# Design review: a minibinder against Cys-tRNA(Pro)/Cys-tRNA(Cys) deacylase

The target is Cys-tRNA(Pro)/Cys-tRNA(Cys) deacylase from a Dehalococcoidia bacterium.

Target sequence: MASGTRRKLQSQRKLESMGVAYELVTFDPSIRAAELVAAAAGEDPAAVFKTLVVVDVRPGIRPILAVVPSNRELDLKLLAKHMSTRKLTMASHAEAERLTGLKVGGISALVLAGRGWPVFLDASAQGHDSILVSGGERGVDLRLAPADFIRVTGSVLVGLTA

Starting binder sequence: MTKEERKKLKKELIKKNPKAVLKVFEKVRKKQEKYGLKILSKAELKAIEKMKKGEKADIETVLQVLDKVQDFLDPKDPI

Co-folded model of the target and the binder:
Amino acid sequence: MASGTRRKLQSQRKLESMGVAYELVTFDPSIRAAELVAAAAGEDPAAVFKTLVVVDVRPGIRPILAVVPSNRELDLKLLAKHMSTRKLTMASHAEAERLTGLKVGGISALVLAGRGWPVFLDASAQGHDSILVSGGERGVDLRLAPADFIRVTGSVLVGLTA
Amino acid sequence: MTKEERKKLKKELIKKNPKAVLKVFEKVRKKQEKYGLKILSKAELKAIEKMKKGEKADIETVLQVLDKVQDFLDPKDPI
Repeated sequence: MASGTRRKLQSQRKLESMGVAYELVTFDPSIRAAELVAAAAGEDPAAVFKTLVVVDVRPGIRPILAVVPSNRELDLKLLAKHMSTRKLTMASHAEAERLTGLKVGGISALVLAGRGWPVFLDASAQGHDSILVSGGERGVDLRLAPADFIRVTGSVLVGLTA
Repeated sequence: MTKEERKKLKKELIKKNPKAVLKVFEKVRKKQEKYGLKILSKAELKAIEKMKKGEKADIETVLQVLDKVQDFLDPKDPI
């Protein structure tokens, strides 16, 4: 029988099935804020990205995922430029969890890639050889190249932070 | 990992990263002030004040602040 291999997350299986190199990064699952995750993992906070759920004020419109550095804030005006017909607001923590089925601190664009929701990656990702993103579970991030993240998620690279 | 091991790691996080921890604490304190919220107690606010001045704050209080603030980051404004 197989060795004591750790059980793989859906995000890990997805990356492996697509031949994407990644590194597993674990930390205390009670640390949920991405900037504190960066501190706990000994990582540059500009290279640790948080996934924010953005919703239209009108009912029945699919959410948007905005992926931005942990040490920056999403600028909804910049995002709205790419969604010219939409009035956008940040989902509350409760709304984000309801919409994604994931816990805040574990919201992962890699896990959600099959939902058909638009995904936007902040342009600063291009300044890094690799970025950390949630693996879909509190306490687990995955480090991968930005180009691979884009390929897996279908994300659009745009300026999202002021 | 045990509760005690996690507490030790949180103490190390605070010790090694005081600016990052304080930055996160200040985000929530400012939100509490701006919107009149009751997130942090008077004792917890005092601990943040001491950290801002570079003074020693009670570690158990700082750990309580750390646990509380993480539920109030990146929500839509005003919450």

All structures and binding outcomes here are computational predictions, and none has been measured.

## Variant 1: Val21Ile, Leu66Gln, Gln70Lys, Lys76Leu

The starting design is the first template, meaning the best design so far. Its Gln70 hydrogen-bonds to the backbone of target Ser30, Arg32 and Ala33 and rests against Ile31 and Leu36. Binder Val21 and Leu66 graze target Leu36, while binder Lys76 lies against target Met90.

When these substitutions are modeled, the complex is greatly destabilized. No reliable pose emerges. Lysine cannot reproduce an amide's hydrogen bonding, which may matter, but the cause is not isolated.

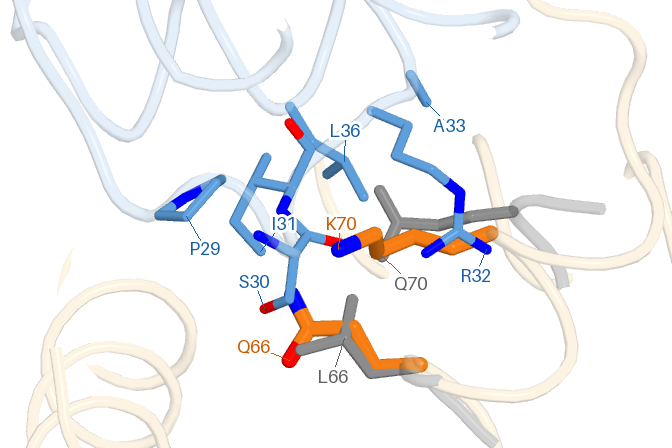
Gln70Lys and Leu66Gln overlaid on the template's pose near target Ser30 to Ala33, with old side chains gray, new ones orange and target residues blue. Dashes in these pictures mark polar contacts in a single prediction; only those that persist from model to model count as bonds in the text.

## Variant 2: Pro75Asn

Binder Pro75, in helix 4, only brushes target His93.

If Pro75Asn is introduced, the predicted verdict for binding is impairment. The variant has no dependable pose. With so little contact to lose, proline's contribution in this template may be backbone rigidity.

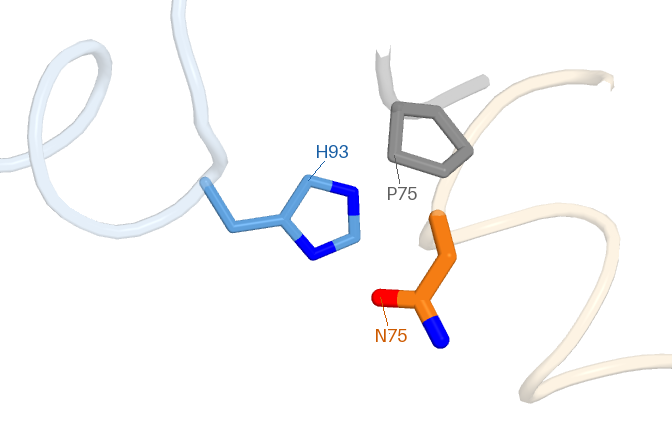
Pro75Asn beside target His93.

## Variant 3: Lys10Arg, Lys23Glu, Asp67Glu, Gln70Tyr

Binder Lys10 hydrogen-bonds to target Ser30, Lys23 forms a salt bridge with target Glu35, Asp67 grazes target Arg32, and Gln70 holds the target's Ser30 to Ala33 loop.

Swapped into the template, these changes severely impair predicted binding. The binder's placement is uncertain. Tyrosine may crowd the loop, and the new Glu23 may repel target Glu35.

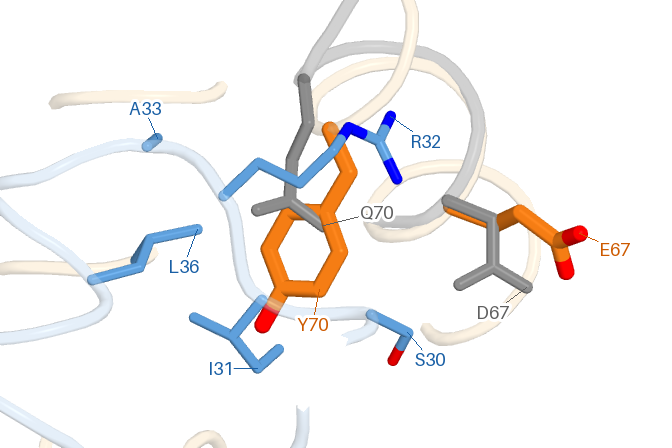
Gln70Tyr and Asp67Glu overlaid on the template's pose near target Ser30 to Ala33.

## Variant 4: Arg6His, Lys23Ile, Leu66Ile, Asp74Asn

Binder Arg6 lies against target Asp28 and Pro29, and Leu66 skims target Ile31 and Leu36. Binder Lys23 and Asp74 form salt bridges with target Glu35 and Lys50, respectively.

Assessed computationally, this binder falls far short of the template. No credible pose results. Neutralizing the salt-bridging residues is one possible cause, though the other substitutions cannot be excluded.

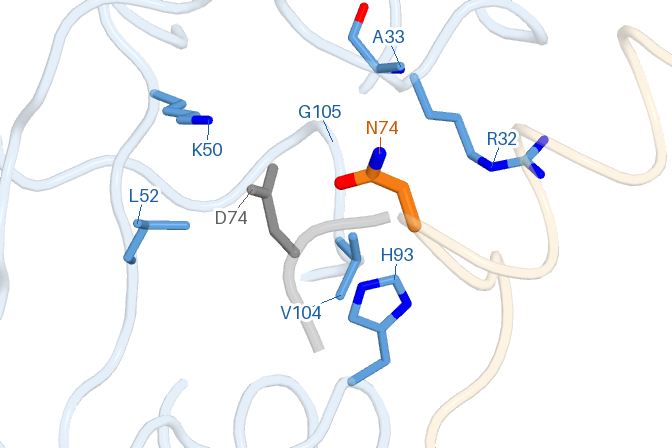
Asp74Asn overlaid on the template's pose near target Lys50, Leu52 and His93.

## Variant 5: Leu66Trp, Gln70Tyr, Asp71Glu

Binder Leu66 and Gln70 face target Ile31 and Leu36 from helix 4. Their neighbor Asp71 pairs with target Arg32 and bonds through its backbone to target His93.

The variant's predicted affinity comes out far behind the template's. There is no trustworthy pose to inspect, but aromatic rings one helical turn apart may be too bulky here.

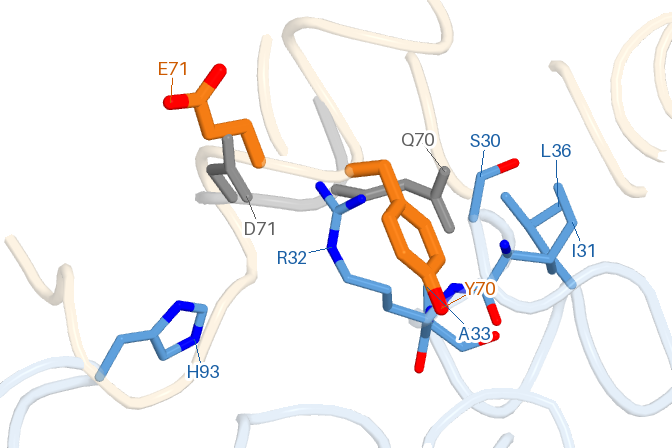
Gln70Tyr and Asp71Glu overlaid on the template's pose near target Ile31, Arg32 and His93.

## Variant 6: Gln70Asn, Asp74Ser, Pro75Asn, Pro78Gln

Binder Gln70 bonds to the target loop, Asp74 meets target Lys50 and Leu52, and Pro75 brushes target His93. Pro78, in the binder's tail, has no lasting contact.

When these substitutions are modeled, the complex is greatly stabilized, and this variant becomes the template. The pose shifts, with Asn70 keeping the loop hydrogen bonds on a shorter side chain. Ser74 sits against target Arg32 and Ala33, and Asn75 hydrogen-bonds to target His93. Gln78 bonds to the backbone of target Val53 and Ala91 while touching Leu52 and His93.

The tail plausibly supplies another anchor, although no substitution can be credited alone. Pro75Asn was unfavorable by itself, so its effect either depends on context or is outweighed here.

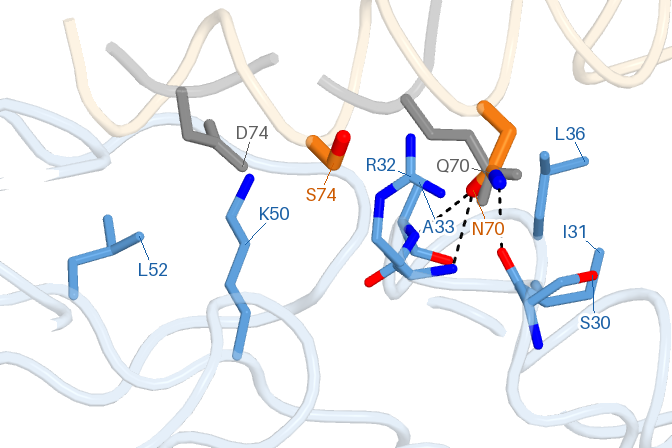
Gln70Asn and Asp74Ser with target Ser30 to Ala33, Lys50 and Leu52.

## Variant 7: Lys31Glu, Lys46Ala, Val65Thr

Binder Lys31, in helix 2, forms a salt bridge with target Glu73. Binder Lys46 and Val65 make no consistent target contact.

If these substitutions are introduced, the predicted verdict is improvement, and all three pass into the template. None of the new residues steadily touches the target. The salt bridge disappears, as do binder Leu13's contact with target Ile31 and Lys27's bond to target Asn71. The contacts do not explain the gain.

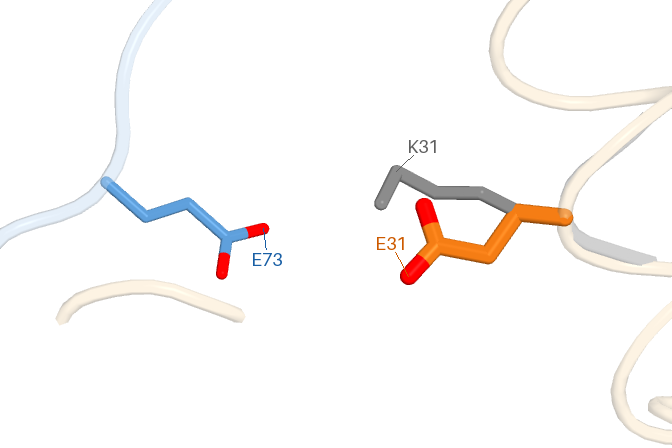
Lys31Glu beside target Glu73.

## Variant 8: Val21Asn, Lys27Glu, Asp71Glu

Binder Val21 grazes target Ala39, Lys27 forms a salt bridge with target Glu35, and Asp71 forms another with target Arg32.

Swapped into the template, these changes sharply weaken predicted binding. The binder moves, Asn21 remains peripheral, and Glu71 keeps its salt bridge. Glu27 loses hold of target Glu35, making charge reversal the leading suspect.

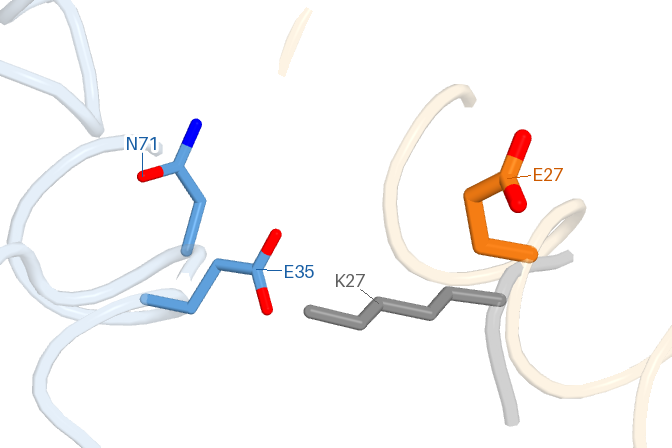
Lys27Glu with target Glu35 and Asn71.

## Variant 9: Arg6Ser

In this template, helix 1 residue Arg6 makes only glancing contact with target Asp28 and Ser30.

Assessed computationally, the Arg6Ser binder outperforms the template and replaces it. Ser6 hydrogen-bonds to both target residues. Binder Met1 also meets target Pro29, Lys10 regains its bond to target Ser30, and Ser74's backbone bonds to target His93. This substitution stands alone, so it earns the credit. A short hydroxyl side chain probably fits the loop's polar groups better than a long, flexible arginine.

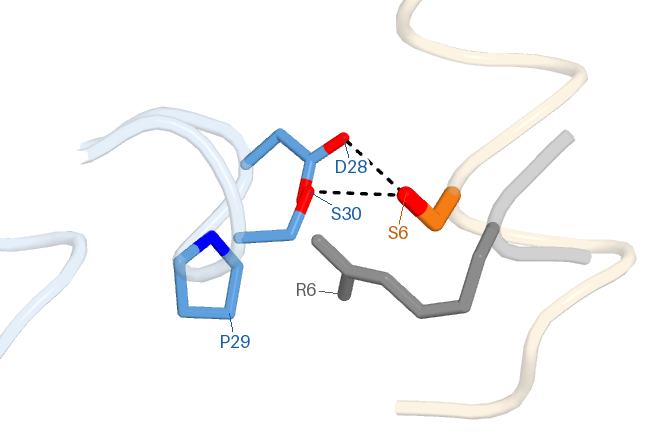
Arg6Ser with target Asp28, Pro29 and Ser30.

## Variant 10: Ser6Glu, Val69Glu, Asp71Glu, Gln78Asn

Binder Ser6 bonds to target Asp28 and Ser30, Val69 skims target Leu36, Asp71 pairs with target Arg32, and Gln78 reaches the backbone of target Val53 and Ala91.

Set against the template, the variant's expected affinity comes out far behind. Its pose is unresolved. Glu6 may repel target Asp28, Glu69 brings charge toward a hydrophobic residue, and Asn78 may be too short to reach its partners.

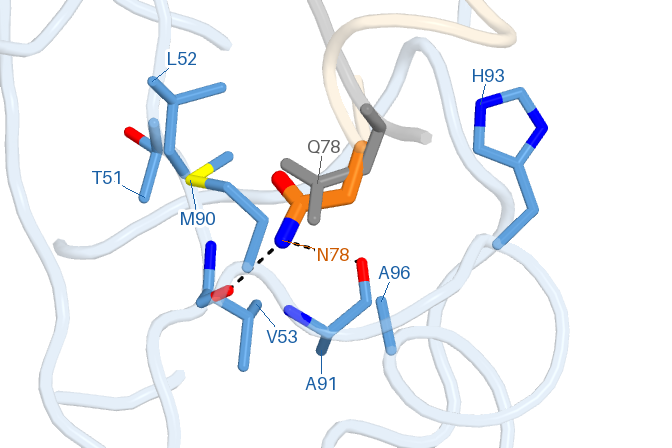
Gln78Asn with target Val53, Ala91 and His93.

## Variant 11: Ala20Leu, Asn75Val, Asp77Gln

Binder Ala20 touches target Ala39, and Asn75 touches target His93. Binder Asp77 lies against target Leu52 and forms a salt bridge with target Lys50.

When these substitutions are modeled, the complex is destabilized. Leu20 spreads over target Ala38, Ala39 and Pro45, while Val75 scarcely reaches target His93. Gln77 trades the salt bridge for a bond to the backbone of target Leu74. The added contacts apparently fail to compensate for those lost.

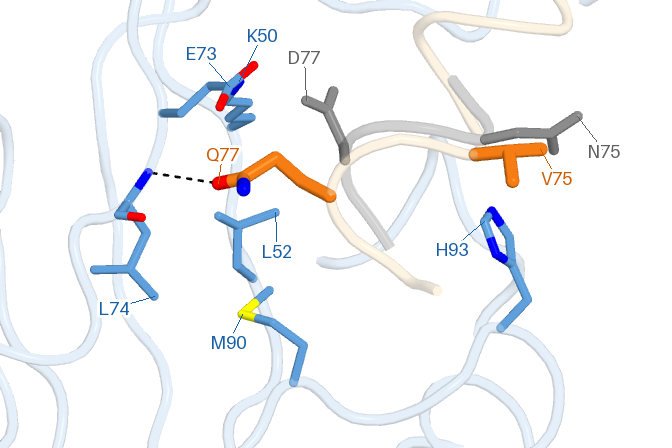
Asp77Gln and Asn75Val with target Lys50, Leu74 and His93.

## Variant 12: Ala20Leu, Leu66Asn, Ser74Gly

Binder Ala20 rests on target Ala39, Leu66 on target Leu36, and Ser74 on target Arg32 and Ala33.

If these substitutions are introduced, the predicted verdict is severe impairment. Leu20 retains its contact, but Asn66 and Gly74 only brush their partners, and Gln78 loses its bond to target Val53. Poorer packing is a likely cause, and glycine may also loosen helix 4.

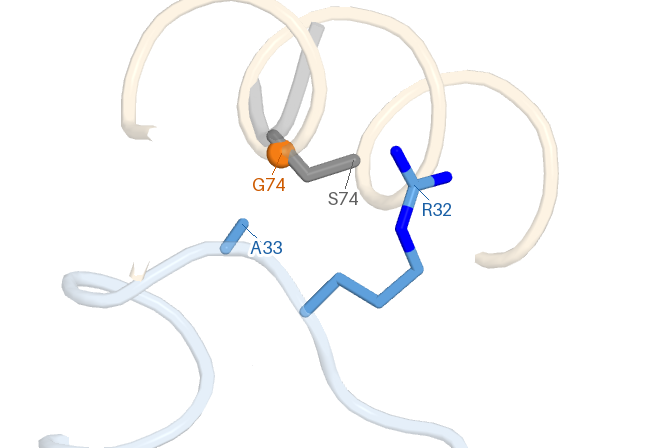
Ser74Gly with target Arg32 and Ala33.

## Variant 13: Leu9Met, Leu66Pro, Lys76Arg, Gln78Leu

Binder Leu9 touches target Asp28, Leu66 touches target Leu36, Lys76 pairs with target Glu73, and Gln78 bonds to the target backbone.

Swapped into the template, these changes greatly reduce predicted binding. Met9 keeps its contact, Pro66 nearly loses its own, and Ser6's hydrogen bonds vanish. Arg76 bridges target Glu35 and Glu73 but approaches the positive target Lys50. Leu78 rests on target Ser92 and His93 without hydrogen bonding. The missing amide and a proline within helix 4 are both plausible causes.

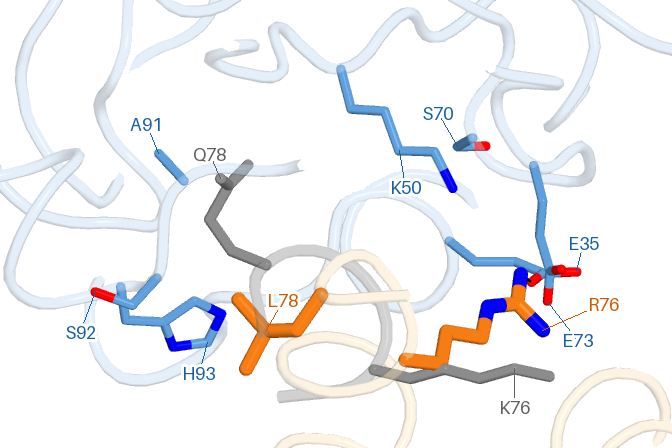
Gln78Leu and Lys76Arg with target Glu35, Lys50, Glu73 and His93.

## Variant 14: Ser6Arg, Asn75Pro, Gln78Tyr

Binder Ser6 bonds to target Asp28 and Ser30, Asn75 touches target His93, and Gln78 bonds to target Val53 and Ala91.

Assessed computationally, this binder underperforms the template by a wide margin. In a shifted pose, Arg6 lies against target Asp28, Pro75 against target Ser92 and His93, and Tyr78 against target Arg32, His93 and Val104. Packing seems a poor replacement for the hydrogen bonds at binder positions 6 and 78.

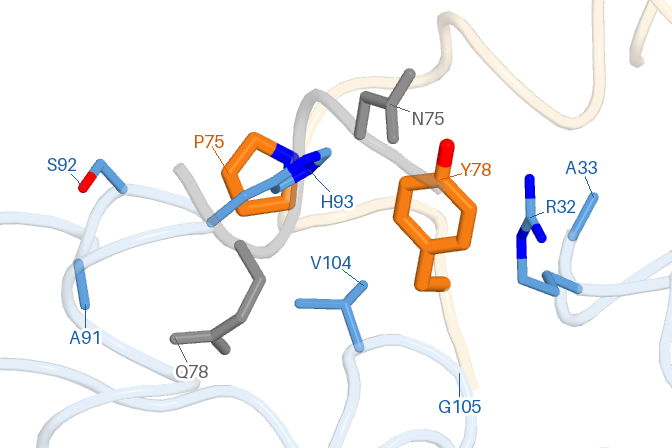
Gln78Tyr and Asn75Pro near target Arg32, His93 and Val104, with the template overlaid on the new pose.

## Variant 15: Met1Tyr, Ser6Asn, Val21Ser, Leu66Asn

Binder Met1 touches target Pro29, Ser6 bonds to target Asp28 and Ser30, Val21 grazes target Ala39, and Leu66 meets target Leu36.

The variant's predicted affinity trails far behind the template's. Tyr1 has no stable contact, and Asn6, Ser21 and Asn66 touch only lightly. This suggests that polarity alone is insufficient at binder position 6 and that position 66 prefers a hydrophobic side chain.

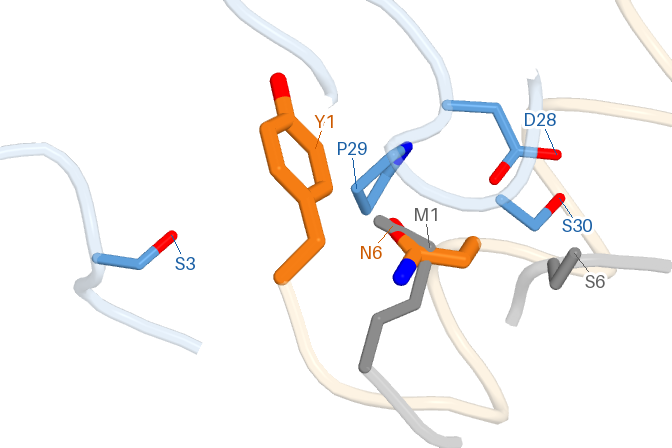
Ser6Asn and Met1Tyr with target Asp28, Pro29 and Ser30.

## Variant 16: Ala20Leu, Leu66Phe, Asn70Phe, Asp77Ile

Binder Ala20 touches target Ala39, Leu66 touches target Leu36, Asn70 bonds to the target loop, and Asp77 pairs with target Lys50.

When these substitutions are modeled, the complex is strongly destabilized. No reliable pose remains. Phenylalanine and isoleucine cannot supply the polar interactions at binder positions 70 and 77, which probably contributes.

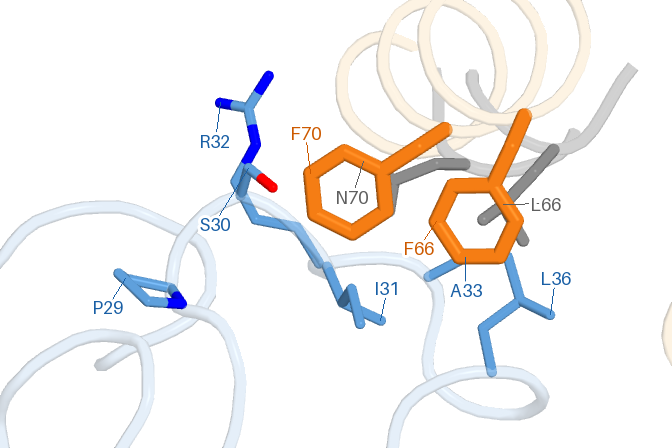
Asn70Phe and Leu66Phe with target Ser30 to Ala33 and Leu36.

## The final design and what the target wants

Variant 9 is the best design and is predicted to bind far better than the start. It carries Arg6Ser, Lys31Glu, Lys46Ala, Val65Thr, Gln70Asn, Asp74Ser, Pro75Asn and Pro78Gln.

Final binder sequence: MTKEESKKLKKELIKKNPKAVLKVFEKVRKEQEKYGLKILSKAELAAIEKMKKGEKADIETVLQTLDKVNDFLSNKDQI

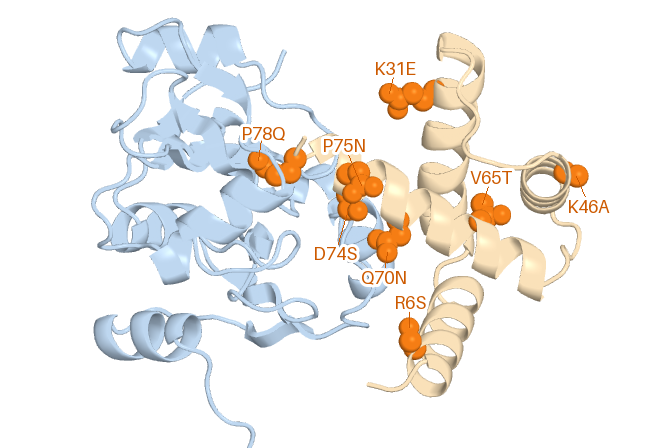
The final complex, with the target pale blue, the binder pale orange and side chains that differ from the start as orange spheres.

The predictions favor polar side chains sized to reach specific partners: serine at binder position 6 for target Asp28 and Ser30, an amide at 70 for the backbone of target Ser30, Arg32 and Ala33, and glutamine at 78 for the backbone of target Val53 and Ala91. Only the serine's benefit is isolated, so the other preferences are inferred from combined substitutions.

Around these anchors, the models favor complementary charges, with binder Lys27, Asp71, Lys76 and Asp77 facing target Glu35, Arg32, Glu73 and Lys50, respectively. They also favor leucine at binder position 66 against target Leu36, and serine at 74 against target Arg32 and Ala33.

On the same evidence, the changes to avoid in the binder are aromatics or lysine at 70, polar residues or proline at 66, glycine at 74, charge reversal at 27, loss of charge at 77, and replacements for Ser6 or Gln78 that give up their hydrogen bonds.